Engineer: The target is a glyoxalase from Leptospira, possibly just one domain, and the site is a patch of strands and adjoining loops. The binder is a nanobody, numbered sequentially along its chain.

Target: MIKFNQVMLYVNDQKRIADFWVNHFGYKVEGREEYGETFAIILSDGRPNSTKLVLQNKAAVAAANPDMNLGTPSILLSTDENIDALYKRLKEEKIAVGDMVNFPNGKKVFNFPDFEGNYFAIIED

Starting nanobody: EVQLVESGGGLVQPGGSLTLSCAASGSNFRIYDMAWYRQAPGKKRELVAGITSDGSLNYMDSVKGRFTISRDNAKNSVYLQMNSLRAEDTAVYYCAAMSIELLLKYGIDGYWGQGTLVTVSS

Predicted structure:
């Protein structure tokens, strides 16, 4: 069995991006890994054995790996919350959510950026 | 890079029928989920009927049993058969080609046609 363990995000301000996920999406800081003068922040949704979102320092990785693709991968999240209520709350918290869309399968979805303009989407279960 | 052109709209009496067509040009029509949306004046655009790339169907409750969506991948076309039309079906109808990938990679929900007007009036 192969498990999807971690995905890396390369960000300019790791603390601010970690706070973004913690404060708006209820994510948890699972740990921090030190690499001399740089570090990675490990986030999860708080469920046991959940996939980790690992925040790496973009400048440090770029310096060590100049040809590496540091772009944000396409990440689709799903929620069992009432998606209309979630959308309203994020809007009230000043997250720049896109328009809510009823996709052809009847499921609602919206996108949103983090503080650095990396985009994600959330679809209802 | 998908362009959609709707046709078939017009004026029809209550109880009448109308077939809307959506012709797609561009690449990879088969990979998109297709749908018809409508927007009446002063109202939000709403999903009417959807047909996914794998053929799964979805209809809004008020049109179930009256409308049928279909797609023909060989002709790059989507159709909406509308029967038993009512005044509340009056709207501009839009065809859309959607995928989650477009939303995530480009920040857009899909490609949209310009719309075709359906008026149901006696």
């Amino acid at each position: 069995m192969i498990k999807f363990n971690q995905v890396m995000l390369y960000v300019n301000d790791q603390k601010r991006i970690a706070d973004f996920w913690v404060n708006h999406f209820g994510y948890k800081v699972e740990g921090r890994e030190e690499y001399g003068e740089t570090f990675a922040i490990i986030l999860s949704d708080g469920r046991p054995n959940s996939t980790k979102l690992v925040l790496q320092n973009k400048a440090a990785v770029a310096a060590a790996n100049p040809d590496m693709n540091l772009g944000t991968p396409s990440i689709l999240l799903s929620t069992d919350e009432n998606i209309d209520a979630l959308y309203k709350r994020l809007k009230e918290e000043k997250i720049a959510v896109g328009d809510m869309v009823n996709f052809p399968n009847g499921k609602k979805v919206f996108n949103f950026p983090d503080f650095e303009g990396n985009y994600f989407a959330i679809i209802e279960d | 890079e998908v362009q959609l052109v709707e046709s078939g709209g017009g004026l029809v009496q209550p109880g009448g029928s109308l077939t809307l067509s959506c012709a797609a040009s561009g690449s990879n029509f088969r990979i998109y989920d297709m749908a018809w949306y409508r927007q009446a004046p002063g109202k939000k655009r709403e999903l009417v009927a959807g047909i996914t790339s794998d053929g799964s169907l979805n209809y809004m409750d008020s049109v179930k049993g009256r409308f049928t969506i279909s797609r023909d991948n060989a002709k790059n076309s989507v159709y909406l058969q509308m029967n038993s039309l009512r005044a509340e079906d009056t709207a501009v109808y839009y065809c859309a080609a959607m995928s989650i990938e477009l939303l995530l990679k480009y920040g857009i929900d899909g490609y949209w046609g310009q719309g075709t007007l359906v008026t149901v009036s006696s």

Analyst: All structures and outcomes here are computed predictions, so real binding may differ.

Engineer: The first round is L103P in CDR3, where leucine rests on target V109 and N111. Which direction does binding move?

Analyst: Downward, by prediction. Proline only grazes target S74. Its neighbours gain backbone hydrogen bonds to target S74 and N111, but these apparently cannot make up for leucine's packing.

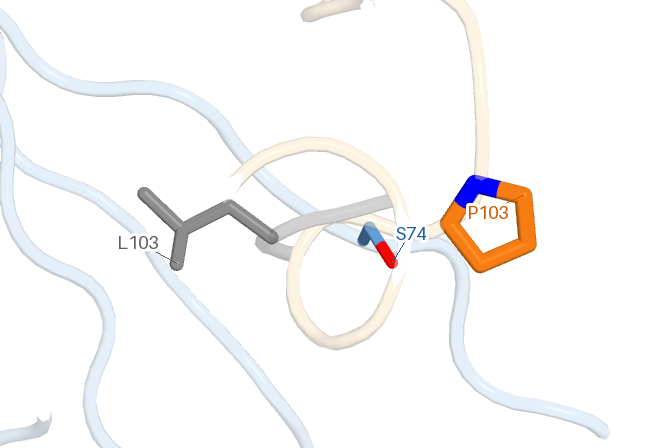
L103P near target S74, with the old binder overlaid on the new pose, the old side chain gray, the new orange and the target blue. In every panel, a dashed line is a polar contact in that particular model; the description keeps to bonds found in a majority of the models.

Engineer: CDR3's L104 lies against target S74, I75, F120 and A121. Should I prioritize L104H?

Analyst: No, predicted binding falls. Histidine keeps only target S74, and is probably too polar for this largely hydrophobic patch.

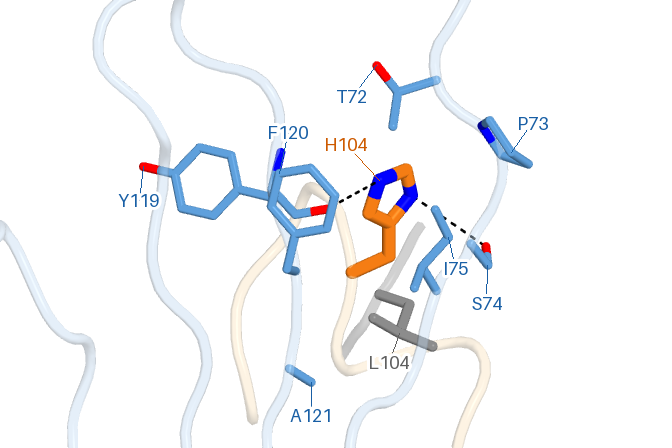
L104H beside target S74, I75, F120 and A121.

Engineer: With L104M at that same patch, is binding tightened or loosened?

Analyst: Seemingly neither, in the model. Methionine trades target F120 for L76, suggesting that another hydrophobic side chain can serve.

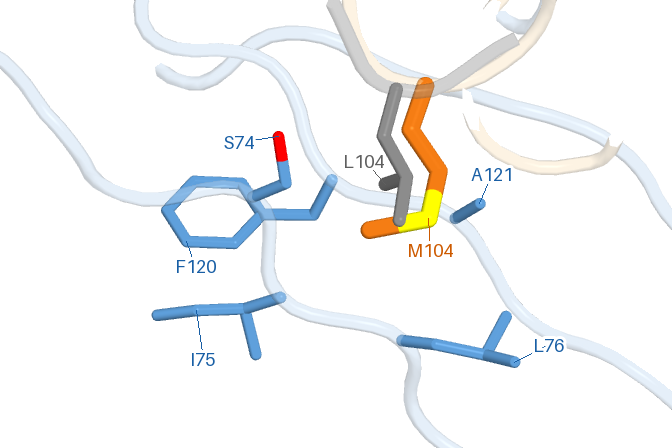
L104M among target S74, I75, L76, F120 and A121.

Engineer: D33 in CDR1 sits against target P104, and G107 in CDR3 skims target N111. What is the effect of D33G with G107S on affinity?

Analyst: Negative, as computed. G33 hardly reaches target P104, while S107 remains peripheral. Lost packing may be responsible, but the replacements are not separated.

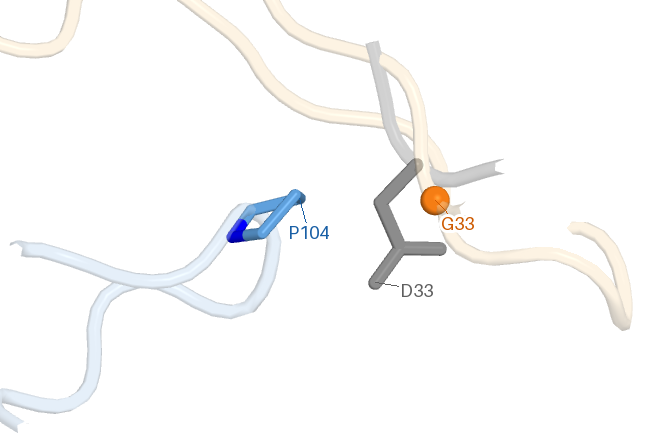
D33G beside target P104.

Engineer: CDR3's I100 contacts target L76 and F103. Is I100L worth pursuing?

Analyst: Not for binding, which is predicted to stay about level. Leucine keeps target F103 and swaps target L76 for V109, apparently an even exchange.

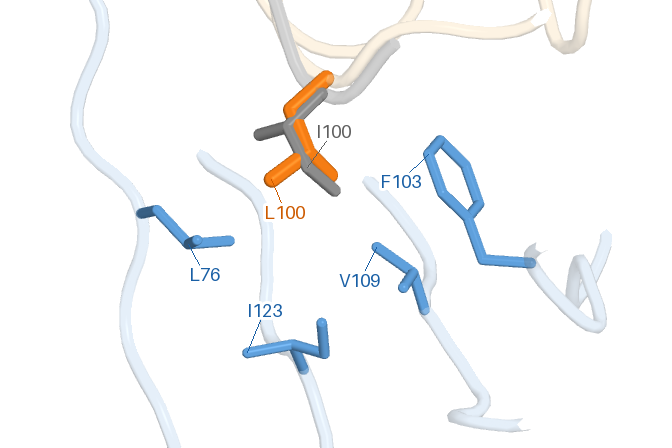
I100L with target L76, F103 and V109.

Engineer: CDR3's K105 just brushes target S74. Where does binding move with K105Q?

Analyst: Nowhere much, by prediction. Glutamine hydrogen-bonds to target S74, perhaps gaining little over bonding to water.

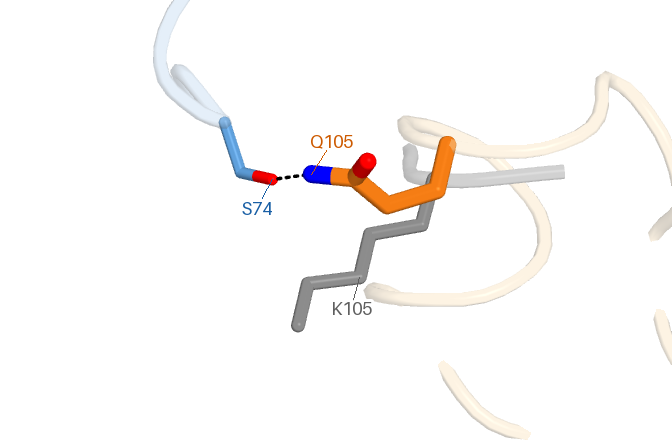
K105Q beside target S74.

Engineer: M34 in CDR1 scarcely meets target P104, while N58 in CDR2 leans on target N105. Should I prioritize M34W with N58Y?

Analyst: No particular reason; expected binding is similar. Tryptophan stays marginal, and tyrosine adds target G106 without evident benefit. The starting design remains the incumbent.

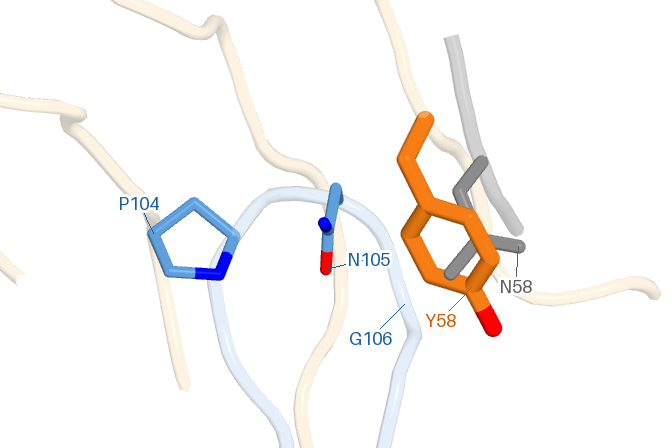
N58Y near target P104, N105 and G106.

Engineer: Back to L104, on target S74, I75, F120 and A121, and K105, grazing target S74. Does L104I with K105R tighten or loosen binding?

Analyst: It tightens, by the look of the prediction, and this becomes the incumbent. Isoleucine meets target S74, L76 and F120, and arginine hydrogen-bonds to target S74. Better fit or the new bond could help, though neither replacement is isolated. Binder D109 also ends up near the like-charged target D99.

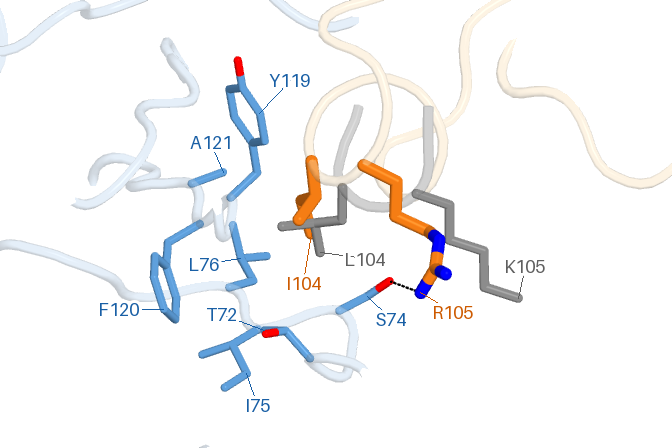
L104I and K105R with target S74, L76 and F120.

Engineer: CDR3's M98 lies on target V101, F103 and P104, and R105 has that bond to target S74. How does M98F with R105S affect affinity?

Analyst: Negatively, in the model. Phenylalanine keeps methionine's partners, but serine has no steady contact and binder I104 loses target F120. Those losses may outweigh new contacts from binder N58 and L103.

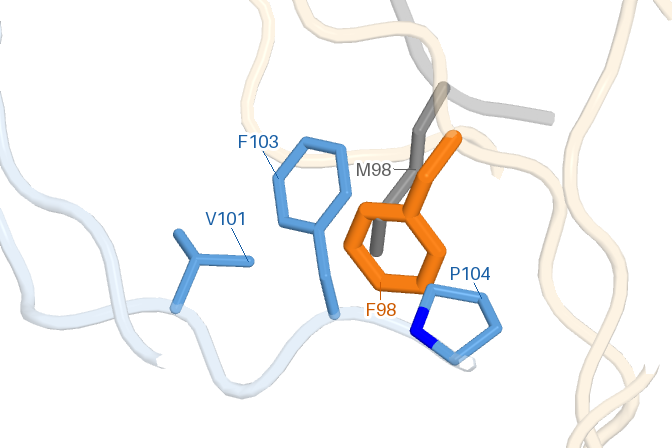
M98F against target V101, F103 and P104.

Engineer: CDR3's S99 lightly touches target F103. Is S99N worth pursuing with R105H, again replacing the arginine bonded to target S74?

Analyst: Not for binding; the prediction hardly changes. Asparagine stays marginal, while histidine nestles against target S74 and hydrogen-bonds to its side chain and backbone, plausibly standing in for arginine.

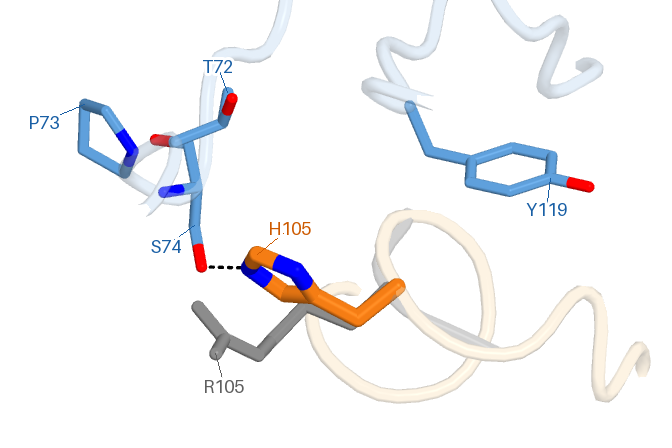
R105H near target T72, P73, S74 and Y119.

Engineer: Which way does binding move with M98F alone, replacing the methionine on target V101, F103 and P104?

Analyst: It stays about flat, as computed, and the ring keeps those partners. That points to R105S, alone or in combination, as the liability in the earlier pair.

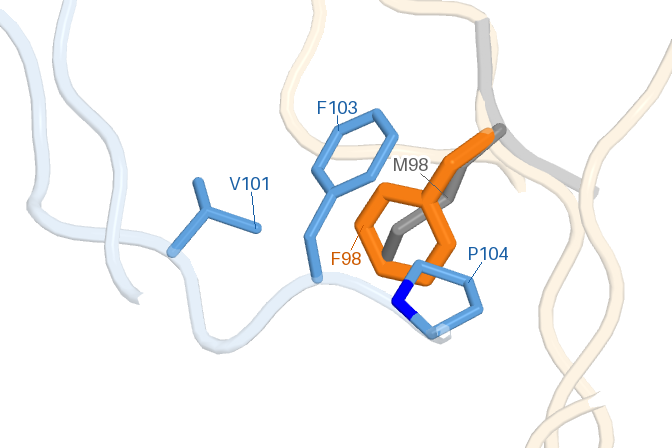
M98F beside target V101, F103 and P104.

Engineer: Should I prioritize M98G, at those same contacts?

Analyst: Yes, predicted binding rises, making this the incumbent. Glycine only skims target F103 and P104, but binder N58 gains a hydrogen bond to the backbone of target P104. Binder I104 reaches target Y119 and bonds through its own backbone to target N111, and binder D109 no longer sits close to target D99. Less bulk or a freer backbone may let the loops settle in a way methionine and phenylalanine do not.

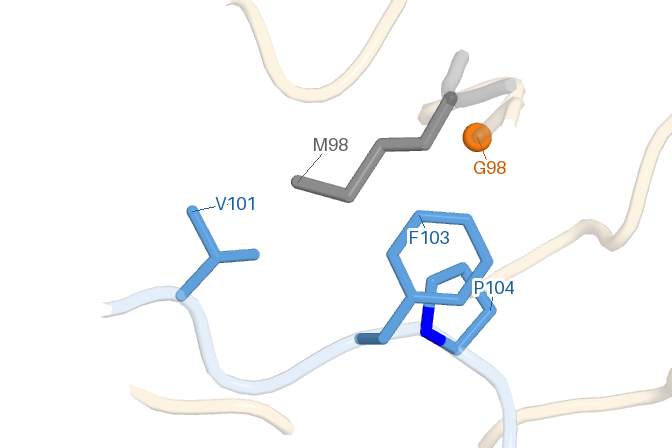
M98G with target V101, F103 and P104.

Engineer: A35 in CDR1 rests against target P104, which G50 in CDR2 just reaches. With A35Y and G50W, is binding tightened or loosened?

Analyst: Greatly loosened, by prediction. The model cannot place the binder reliably, so there are no contacts to interpret. One or both large rings probably crowd out target P104.

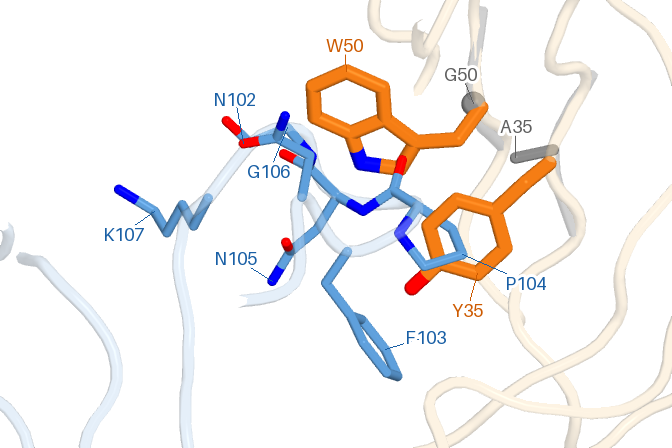
A35Y and G50W overlaid on the earlier design's pose, near target F103, P104 and N105.

Engineer: CDR3's D109 contacts target V101. Is the effect of D109V positive, negative or null?

Analyst: Positive for computed affinity, so it joins the incumbent. Valine touches target V101 and P104, nonpolar partners that likely suit it better than a charged aspartate. Binder N58 gains target G106, and binder L103 gains target F103. The gain comes despite binder I104 losing target A121 and R105 losing its bond to target S74.

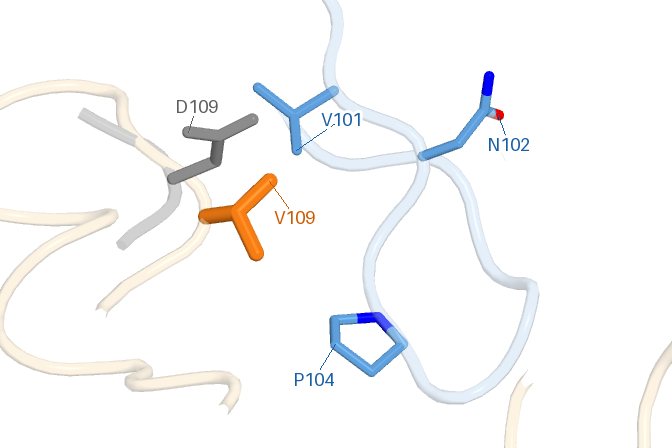
D109V near target V101, N102 and P104.

Engineer: Binder I104 now touches target S74, I75, L76, Y119 and F120, with a backbone bond to target N111. Is I104V worth pursuing?

Analyst: Not for binding, which is expected to be much the same. Valine gives up target I75 and L76 but keeps the rest, which apparently suffices. Binder L103 trades target V101 for A121.

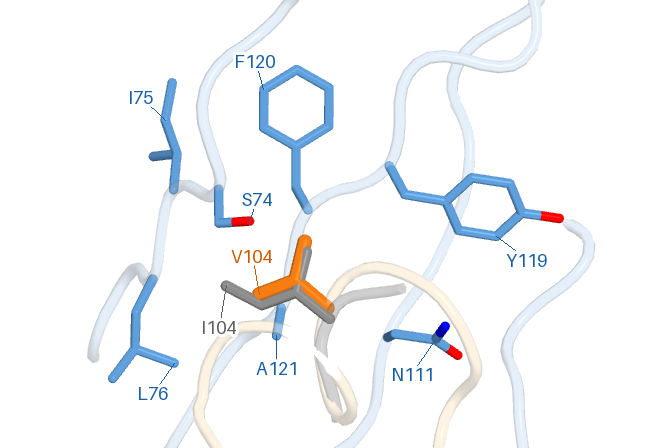
I104V among target S74, I75, L76, N111, Y119 and F120.

Engineer: Which design is best overall?

Analyst: The incumbent carrying M98G, L104I, K105R and D109V, with a confidently modelled interface and far better predicted binding than the start.

Its sequence: EVQLVESGGGLVQPGGSLTLSCAASGSNFRIYDMAWYRQAPGKKRELVAGITSDGSLNYMDSVKGRFTISRDNAKNSVYLQMNSLRAEDTAVYYCAAGSIELLIRYGIVGYWGQGTLVTVSS

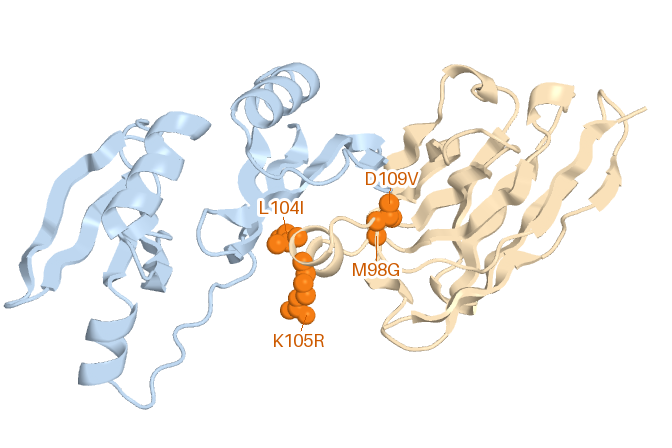
The final complex, with the target pale blue, the binder pale orange and the changed side chains as orange spheres.

Engineer: What does this target want from a binder?

Analyst: The predictions favor aliphatic CDR3 side chains on its hydrophobic strands. That means isoleucine or leucine at binder 100 against target F103, leucine at 103 across target V101, F103 and V109, isoleucine or valine at 104 against target Y119 and F120, and valine at 109 against target V101 and P104. Glycine at binder 98 seems to help them settle.

Hydrogen bonds complete the modelled interface, from binder Y37 and N58 to the backbone of target N102 and P104, and from the backbone of binder 103 and 104 to target N111. Arginine or histidine suits binder 105, although its bond to target S74 looks dispensable.

The predictions disfavor proline at binder 103 and histidine at 104. On evidence from paired replacements only, they also argue against serine at 105, D33G with G107S, and especially large rings at both 35 and 50, where target P104 appears to need room.